# Mutational analysis of an antibody Fv modelled against ribonuclease C2

Target, guanyl-specific ribonuclease C2 from Aspergillus clavatus: DCDYTCGSHCYSASAVSDAQSAGYQLYSAGQSVGRSRYPHQYRNYEGFNFPVSGNYYEWPILSSGSTYNGGSPGADRVVFNDNDELAGLITHTGASGNGFVACSGW

Starting Fv: VH: EVQLVQSGAEVKKPGESLKISCKGSGYNFTLSAIGWVRQMPGKGLEWMGIIYPLNSETRYSPSFQGQVTISADKSITTAYLQWSSLKASDTAMYYCAREVYNTDDDFDHWGQGTLVTVSS VL: DIVMTQTPLSSPVTLGQPASISCRSSQSLIDLDGIEGFYWLQQRPGQPPRLLIYEAKKRASGVPDRFSGSGAGTDFTLKISRVEAEDVGVYYCMQDLDDIMTFGGGTKVEIK

Computed backbone of the complex, before any changes:
């Protein structure tokens, strides 16, 4: 049913692809939106085993299905690399503080 | 240099419509949200709502939901605040304000204000 | 809605002396990314508001270093180390945590 799950939020592969595309478009233009300046580098201090290498960038994915526009980012993030390759999905849901845990499906 | 320039003062009667403007320049208008703030004579600041020009999504304070319309035209880097039917209680100063960035040395987040007077 | 409570309502201050303004929020203003959605604004008589402090502690461009912000979570303070005549006006705290902004009621700083 869900290609990816972050806490109780269900995402299809097409929803993830759409979010990634929006984030990478801003990344490639050197642009960002929102208080936290998305997309921005994700350092992977949590140590996730991403299937792709490179520098990583996080971009909000919204459970509403809307594309992130600079408002409240919610808990969930798509992570992509320098080459627009999907690294994974991570979420603040179920993590302590402002840390992340991996979403399922990747 | 970032600037937000608002349309001029308005004197209106109850029941009339009004649309005031806020033109942004010196930054990428599409990437920053614009909020509207009311200040009634002698009173504090009240947030009315915000627009995200990237996708034209709006959010309203519950107190102003259904009372005003916020919109933007990216092609002329301008945000708008609009009433379909003004009330005397709408007499106030109205400010537009840009979402805060931490990257600029010289930087003004607020328009100069538009005074709206509604009286019979 | 997040309630922002400022104290005092009025702060008469002798020129050259410090001033301190407090603001408390009804809930933590630290977002999920660890950033504080808390701001201080200044409104001089007859002028629009002006940003002084963002992210609770960071001075906006062009703001003199006699202004400083402190606090975290729910309890915030603006300090003016040496009040000057140009500092007369009303100061507002503001939060923008979840796309709904709210302001404190304001603190009037005046020279006594």
């Amino acid at each position: 049913d869900c290609d990816y799950t972050c806490g109780s939020h269900c995402y299809s592969a097409s929803a993830v692809s759409d979010a990634q595309s929006a984030g990478y478009q801003l990344y490639s233009a050197g642009q960002s939106v929102g208080r936290s300046r998305y997309p921005h580098q994700y350092r992977n201090y949590e140590g996730f085993n991403f299937p792709v290498s490179g520098n990583y960038y996080e971009w909000p994915i919204l459970s509403s299905g809307s594309t992130y526009n600079g408002g409240s980012p919610g808990a969930d993030r798509v992570v992509f690399n320098d080459n627009d390759e999907l690294a994974g999905l991570i979420t603040h849901t179920g993590a302590s503080g402002n840390g992340f845990v991996a979403c399922s499906g990747w | 240099e970032v600037q937000l320039v608002q349309s001029g003062a308005e004197v209106k009667k109850p029941g009339e419509s009004l649309k005031i403007s806020c033109k942004g320049s010196g930054y990428n208008f599409t990437l920053s949200a614009i909020g509207w703030v009311r200040q009634m004579p002698g009173k504090g600041l009240e947030w009315m709502g915000i627009i995200y020009p990237l996708n034209s999504e709006t959010r309203y304070s519950p107190s102003f939901q259904g009372q005003v319309t916020i919109s933007a035209d990216k092609s002329i880097t301008t945000a708008y605040l609009q009433w379909s039917s003004l009330k005397a209680s709408d007499t106030a100063m109205y400010y537009c304000a840009r979402e805060v960035y931490n990257t600029d040395d010289d930087f003004d987040h607020w328009g100069q204000g538009t005074l709206v007077t509604v009286s019979s | 809605d997040i309630v922002m409570t400022q104290t005092p309502l009025s702060s008469p201050v002798t020129l050259g002396q410090p001033a301190s303004i407090s603001c408390r929020s009804s809930q933590s203003l630290i977002d999920l990314d660890g950033i504080e959605g808390f701001y201080w604004l200044q409104q001089r008589p007859g002028q629009p508001p002006r940003l002084l402090i963002y992210e609770a502690k960071k001075r906006a461009s062009g703001v003199p270093d006699r202004f400083s912000g402190s606090g975290a979570g729910t309890d915030f303070t603006l300090k003016i180390s040496r009040v000057e005549a140009e500092d007369v006006g009303v100061y507002y705290c503001m939060q923008d945590l979840d796309d709904i902004m709210t302001f404190g009621g304001g603190t009037k700083v005046e020279i006594k």

The site consisted mainly of target loops. The heavy chain lay against target Gln31, Val33 and Asn69 to Gly71, while the light chain met Arg35, Ser36, Tyr38, Gly71, Ser72, Ala75, Arg77, His92 and Asn98. All structures and effects were computed, by predicting and scoring the interface, rather than measured.

Antibody residues are labelled heavy or light and numbered sequentially along each chain; residues without a chain label belong to the target. Each design was compared with its parent, the best sequence up to that point, which was replaced only where stated.

## Heavy CDR2 and the target's Asn69 loop

Design 1 carried heavy Tyr52→Phe/Tyr101→Phe and light Ile30→Val. Heavy Tyr52 had rested on target Asn69, Gly70 and Gly71, heavy Tyr101 had grazed Arg37, and light Ile30 had no stable contact. This sequence was predicted to bind more loosely. Heavy Phe52 kept the same neighbours and heavy Phe101 reached Gly34 and Arg35, but light-chain hydrogen bonds to His92 and Arg35 disappeared, which may have outweighed the added packing.

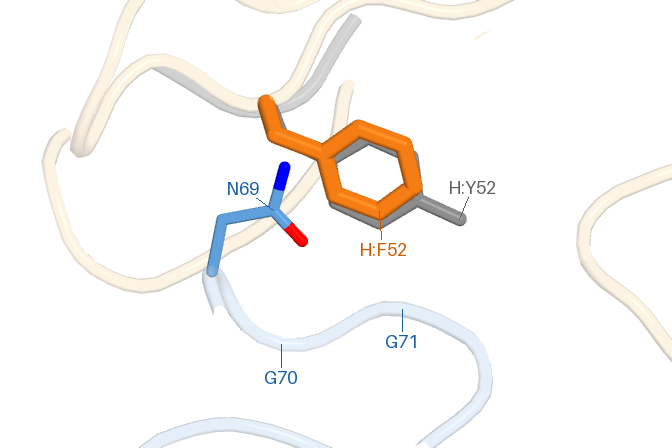
Heavy Tyr52→Phe beside target Asn69, Gly70 and Gly71, with the old side chain gray, the new one orange and target residues blue. Each close-up shows one of several predicted models, with close polar atoms joined by dashes; the discussion ignores those that don't recur across predictions.

Design 2 combined heavy Leu31→Asn/Tyr52→His with light Gly37→Asp. Heavy Leu31 had contacted target Gln31 and Val33, heavy Tyr52 had covered Asn69 to Gly71, and light Gly37 had skimmed Arg35. Given these mutations, the Fv was expected to bind far worse. Heavy Asn31 gained hydrogen bonds to the target backbone and light Asp37 paired with Arg35, but heavy His52 reached only Asn69. Glycines expose flat backbone to an aromatic ring, and losing that cover was a plausible cost.

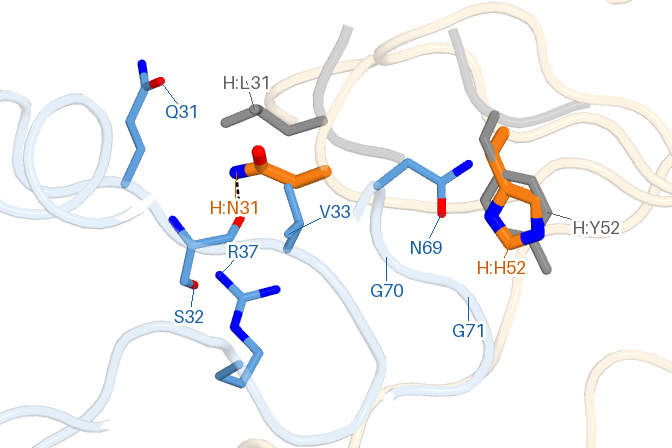
Heavy Leu31→Asn/Tyr52→His with target Gln31 to Val33 and Asn69 to Gly71.

Design 3 introduced heavy Tyr52→Asn/Leu54→Ile and light Leu32→Tyr. Both heavy residues had touched the Asn69 loop, and light Leu32 had lain against target Ala75 and His92. The predicted consequence was greatly weakened binding. Light Tyr32 packed against Gly74 and Ala75. Heavy Asn52 hydrogen-bonded to Asn69 but left the glycines, and heavy Asn55 lost Asn69, suggesting that a small polar residue could not replace the ring.

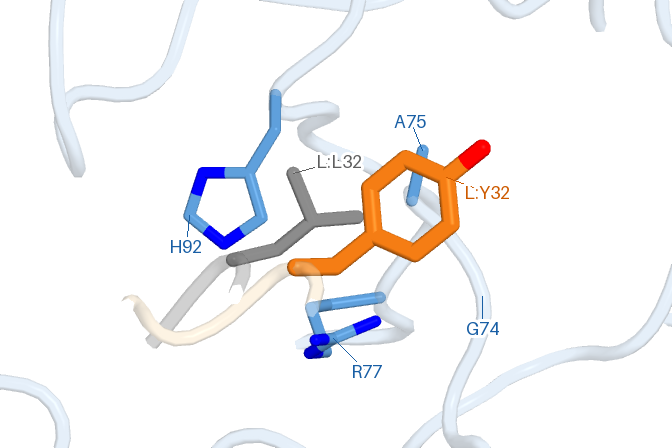
Light Leu32→Tyr with target Gly74, Ala75, Arg77 and His92.

## The light-chain loops and their heavy-chain neighbours

Design 4 carried heavy Asn55→Thr and light Asp33→Tyr/Asp96→Ser. Heavy Asn55 had hydrogen-bonded to target Asn69, and light Asp96 had paired with Arg35. Light Asp33 had formed a salt bridge with Arg77 and hydrogen bonds with Ser36, Tyr38 and His92. The sequence was modelled as binding much more loosely. All three replacements made hydrogen bonds, but both salt bridges vanished, as did that between light Asp31 and Arg35. Poorer charge pairing with the arginines probably contributed.

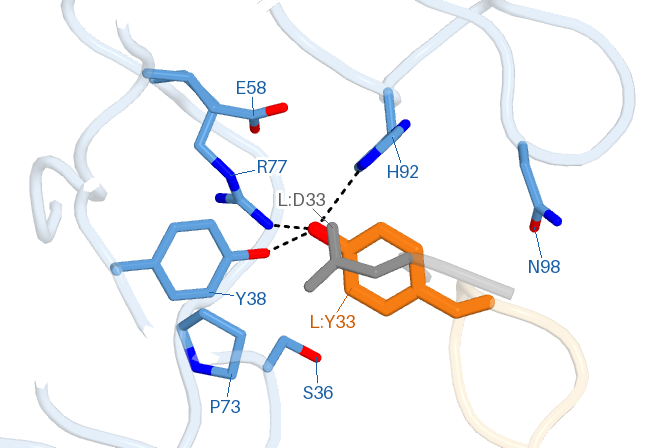
Light Asp33→Tyr among target Ser36, Tyr38, Arg77, His92 and Asn98.

Design 5 comprised heavy Glu99→Thr and light Leu97→Asp/Asp99→Leu. Heavy Glu99 and light Leu97 had only brushed target Gly70 and Arg35, respectively, whereas light Asp99 had sat against Gly71 and Ser72, hydrogen-bonding to the latter's backbone. With these changes, far worse binding was expected. The pose shifted, with light Leu99 lying on Asn69 to Gly71 and heavy Leu31 leaving Gln31 and Val33. A leucine side chain cannot hydrogen-bond, which may have removed an anchor.

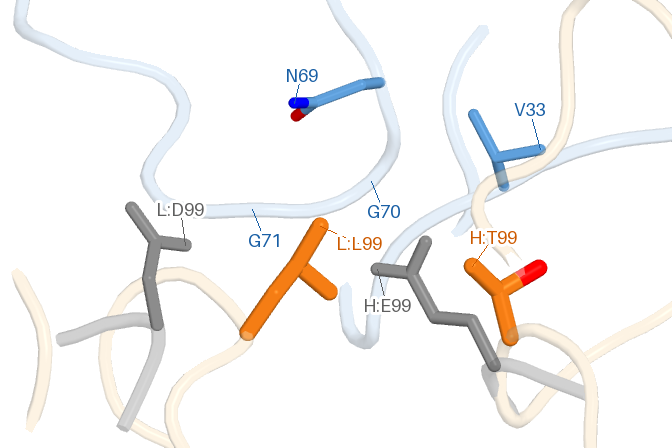
Light Asp99→Leu and heavy Glu99→Thr near target Val33 and Asn69 to Gly71, with the parent overlaid on the new pose.

Design 6 joined heavy Tyr52→His/Asn55→Ser to light Asp99→Thr, altering residues that had together spanned target Asn69 to Ser72. The computed consequence was much weaker binding. Heavy His52 and Ser55 both hydrogen-bonded to Asn69, but the ring no longer covered the glycines and light Thr99 made no lasting contact. The loop apparently lost support from both chains.

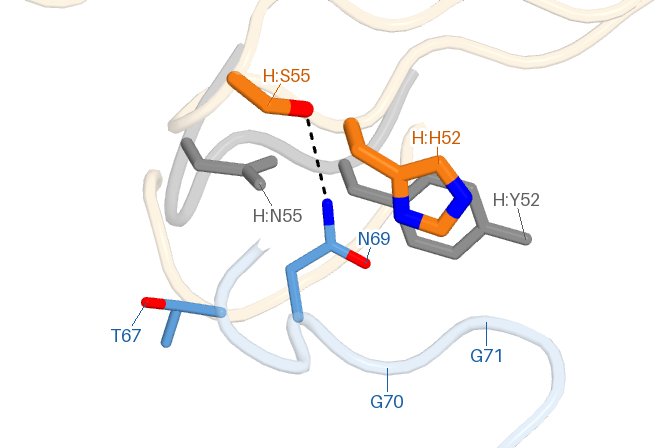
Heavy Tyr52→His/Asn55→Ser with target Thr67 and Asn69 to Gly71.

Design 7 contained heavy Leu31→Val and light Gly34→Tyr/Tyr39→Trp. Heavy Leu31 had packed against target Gln31 and Val33, while the light residues had grazed Asn98 and Arg35, respectively. This sequence was predicted to bind more loosely. Heavy Val31 kept both neighbours, light Trp39 had no stable contact, and light Tyr34 reached Gly97 and Asn98. Light Asp33 lost hydrogen bonds to His92 and Asn98, perhaps disturbed by the adjacent bulk.

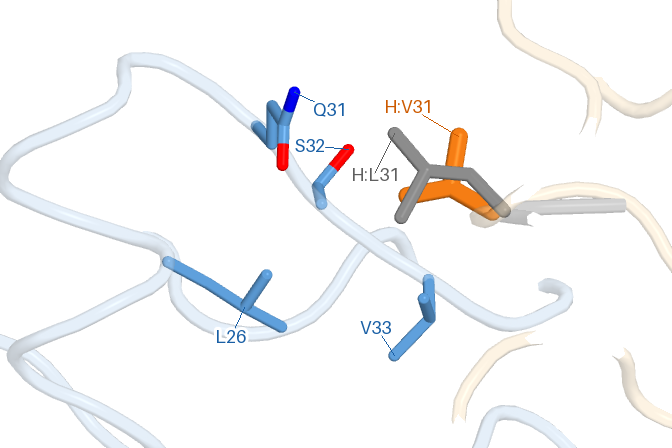
Heavy Leu31→Val with target Leu26 and Gln31 to Val33.

Design 8 carried light Tyr39→Gln/Asp98→Leu/Asp99→Leu. The first two positions had made marginal contact with target Arg35 and Ser72, respectively, and the third had held Gly71 and Ser72. So mutated, the Fv was expected to bind far worse. It could not be placed reliably on the target, so contacts offered no explanation.

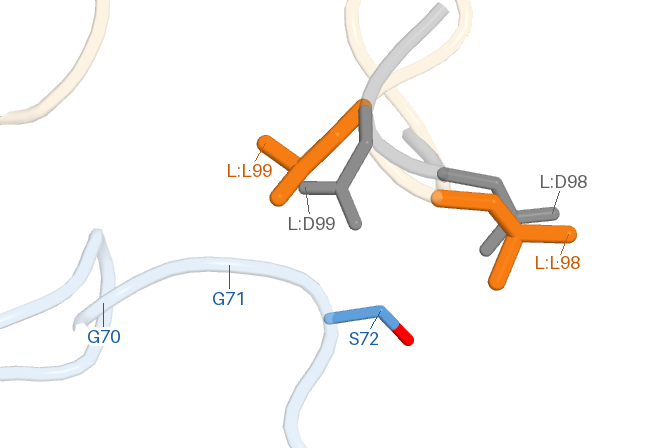
Light Asp98→Leu/Asp99→Leu with target Gly70, Gly71 and Ser72.

## Heavy CDR3 and the target's Arg35 loop

Design 9 introduced heavy Tyr101→Trp/Thr103→Pro and light Gly37→Val. Heavy Tyr101 had brushed target Arg37, light Gly37 had brushed Arg35, and heavy Thr103 had no regular partner. The predicted consequence was slightly strengthened binding, and this design became the parent. Light Val37 packed against Arg35, while neither new heavy residue held a contact and light Asp96 lost its salt bridge. The added packing or a proline-stiffened loop may have helped.

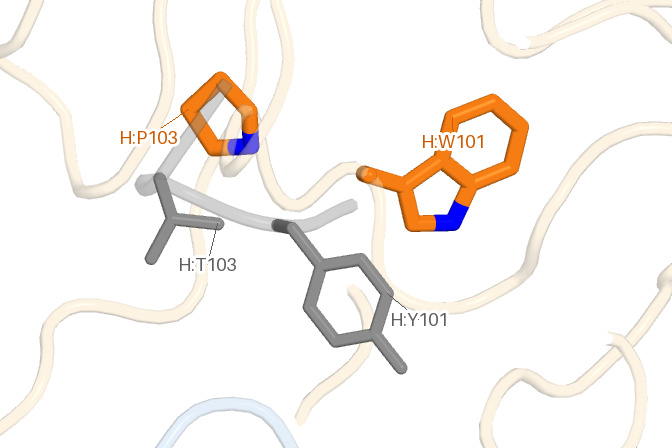
Heavy Tyr101→Trp/Thr103→Pro, with the previous parent overlaid on the new pose and no target residue near enough to draw.

Design 10 paired heavy Asn102→Thr, at the fringe of target Arg37, with light Met101→Val, where there had been no stable contact. The sequence was predicted to bind with about unchanged tightness and was not retained. Both replacements stayed peripheral, consistent with little effect despite some new contacts elsewhere.

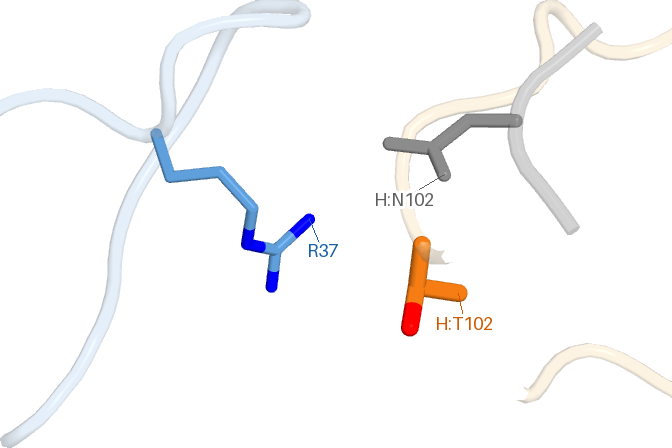
Heavy Asn102→Thr near target Arg37, with the parent overlaid on the new pose.

Design 11 combined heavy Tyr52→Phe/Pro103→Thr with light Val37→Leu. Heavy Tyr52 had covered target Asn69 to Gly71, heavy Pro103 had no persistent contact, and light Val37 had touched Arg35. Given these mutations, the Fv was expected to bind worse. Heavy Phe52 and light Leu37 kept those partners and the heavy Thr103 backbone bonded to Arg37, but light Asp31 lost its salt bridge to Arg35. That loss, the missing hydroxyl or removal of the proline could have been responsible.

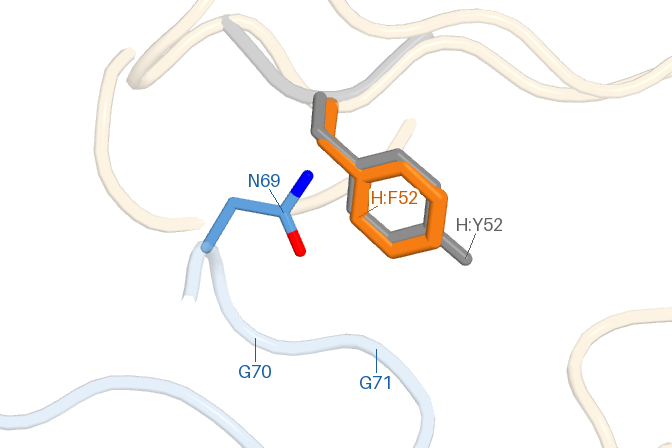
Heavy Tyr52→Phe against target Asn69, Gly70 and Gly71.

## Light CDR1 between target Arg35 and His92

Design 12 carried light Asp33→Asn/Val37→Glu/Asp99→Thr. Light Asp33 had engaged target Ser36, Tyr38 and Arg77, light Val37 had touched Arg35, and light Asp99 had bonded to the Ser72 backbone. The modelled consequence was weakened binding. Light Asn33 made hydrogen bonds but no salt bridge, and light Thr99 packed without the backbone bond. Light Glu37 paired with Arg35 as light Asp31 released it. The placement of negative charge therefore seemed to matter.

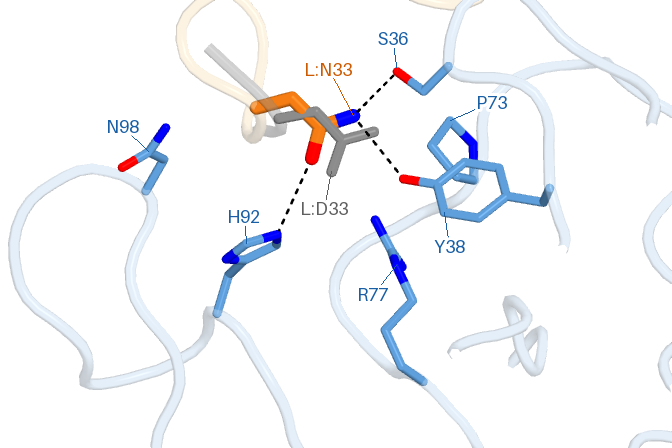
Light Asp33→Asn among target Ser36, Tyr38, Arg77, His92 and Asn98.

Design 13 comprised heavy Asp104→Tyr and light Asp31→Trp/Leu97→Thr. Heavy Asp104 had no regular partner, while light Asp31 and Leu97 had held target Arg35 by a salt bridge and a backbone hydrogen bond, respectively. This sequence was predicted to bind much more loosely. Light Trp31 spread over Arg35, Ser72 and Pro73, but both polar links were gone and light Leu32 left His92. Aromatic bulk appeared a poor substitute for charge here.

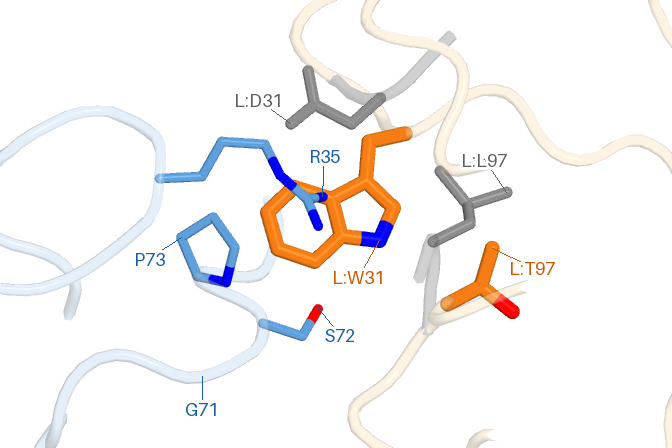
Light Asp31→Trp/Leu97→Thr with target Arg35 and Gly71 to Pro73.

Design 14 contained heavy Asp104→Glu and light Asp31→Glu/Leu32→Phe. Heavy Asp104 had lacked stable contacts, light Asp31 had paired with target Arg35, and light Leu32 had met Ala75 and His92. The Fv was expected to bind about as before, and the parent was kept. Light Glu31 preserved the salt bridge and bonded to Ser72, and light Phe32 added Gly74. Light Asp33 lost its links to Tyr38 and Arg77, possibly cancelling these gains.

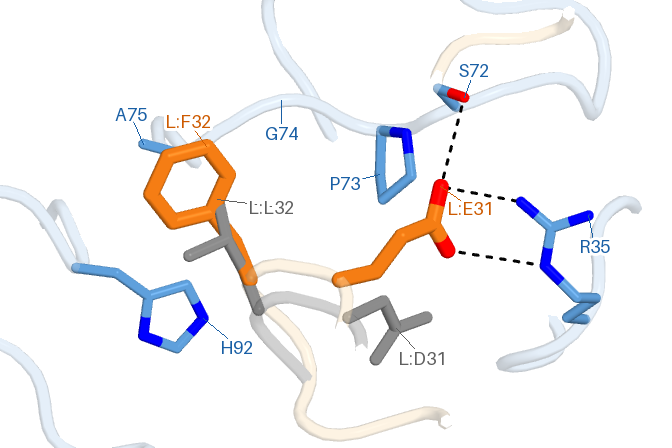
Light Asp31→Glu/Leu32→Phe with target Arg35, Ser72 to Ala75 and His92.

Design 15 carried light Leu32→Phe/Asp96→Glu. The leucine had lain on target Ala75 and His92, and the aspartate's backbone had bonded to Arg35. The predicted consequence was slightly strengthened binding, making this the parent. Light Phe32 again added Gly74 and kept its backbone bond to His92, while light Glu96 only grazed Arg35. Broader packing, including heavy Leu54 on Val33 and heavy Trp101 on Arg35, may have helped, but neither mutation was tested alone.

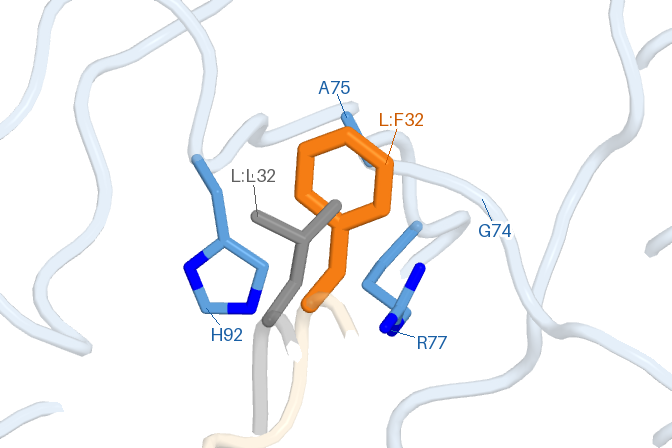
Light Leu32→Phe with target Gly74, Ala75, Arg77 and His92.

## The margins of the interface

Design 16 joined heavy Phe107→Pro to light Ile30→Val/Phe32→Ser. Of these, only light Phe32 had consistently touched the target, at Gly74, Ala75 and His92. The sequence was computed to bind with roughly unchanged tightness and was not retained. Light Ser32 hydrogen-bonded to the Gly74 backbone and kept its own backbone bond to His92, while heavy Asp105 paired with Arg37. These polar contacts may have offset the lost ring.

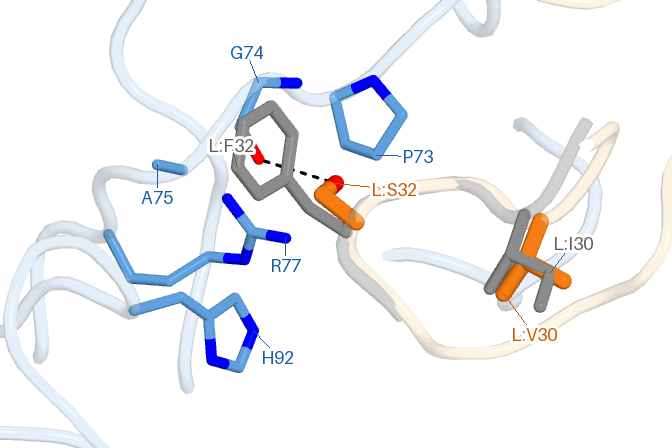
Light Ile30→Val/Phe32→Ser with target Pro73 to Ala75, Arg77 and His92.

Design 17 introduced heavy Pro53→Leu/Glu99→Phe and light Ile100→Lys, none at a position with a stable target contact. Given these mutations, the Fv was expected to bind better, and all three were retained. The new residues also lacked persistent contacts, so the interface did not explain the gain. An indirect effect on loop shape or chain pairing was possible.

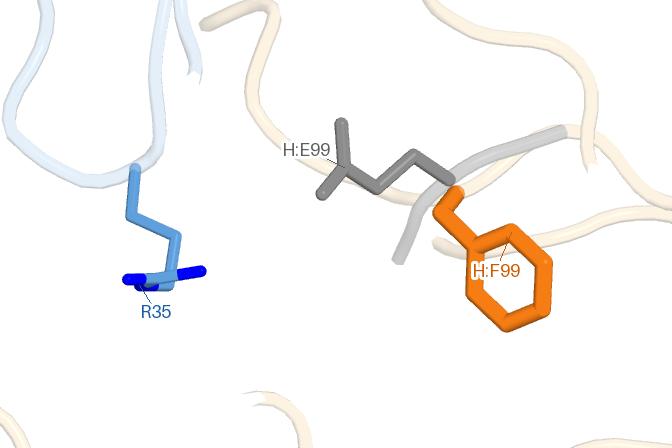
Heavy Glu99→Phe with target Arg35.

## The interface as a whole

Design 17 was the best overall, with a confidently modelled interface and predicted binding far better than that of the starting Fv. It had accumulated heavy Pro53→Leu/Glu99→Phe/Tyr101→Trp/Thr103→Pro and light Leu32→Phe/Gly37→Val/Asp96→Glu/Ile100→Lys.

Final Fv: VH: EVQLVQSGAEVKKPGESLKISCKGSGYNFTLSAIGWVRQMPGKGLEWMGIIYLLNSETRYSPSFQGQVTISADKSITTAYLQWSSLKASDTAMYYCARFVWNPDDDFDHWGQGTLVTVSS VL: DIVMTQTPLSSPVTLGQPASISCRSSQSLIDFDGIEVFYWLQQRPGQPPRLLIYEAKKRASGVPDRFSGSGAGTDFTLKISRVEAEDVGVYYCMQELDDKMTFGGGTKVEIK

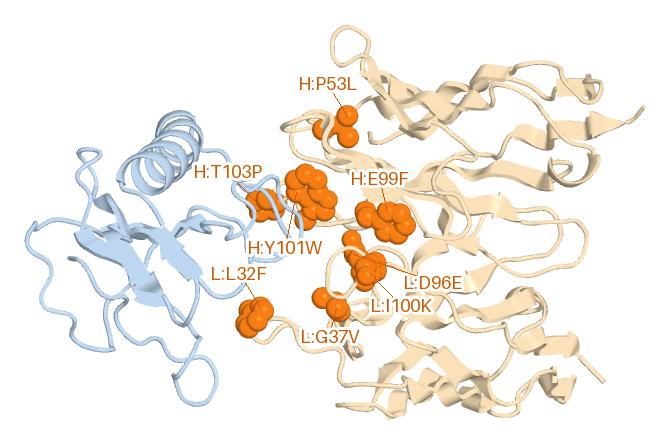
The final complex, with the target pale blue, the binder pale orange and side chains that differ from the start as orange spheres.

Because mutations always came in groups, preferences at single positions remained inferences. Along target Asn69 to Ser72, the predictions favored tyrosine at heavy 52 to cover the glycines, hydrogen-bonding partners for Asn69 at heavy 55 and 57, and aspartate at light 99 to engage the Ser72 backbone. Heavy Leu31 and Leu54 supplied nonpolar packing around target Val33.

Around the target's arginines, the predictions favored well-placed acids flanked by nonpolar side chains. In the final model, light Asp33 linked Ser36, Tyr38 and Arg77, and light Asp31 and Glu96 paired with Arg35. Light Ile35, light Val37 and heavy Trp101 packed around Arg35, and heavy Pro103 met Arg37. Light 32 was more permissive, accommodating leucine, phenylalanine or serine while its backbone bonded to His92.

The predictions argued against replacing heavy Tyr52, even with phenylalanine, and against removing the charge at light 31, 33 or 99. Every design containing such a change fared worse than its parent, even when it gained packing or salt bridges elsewhere.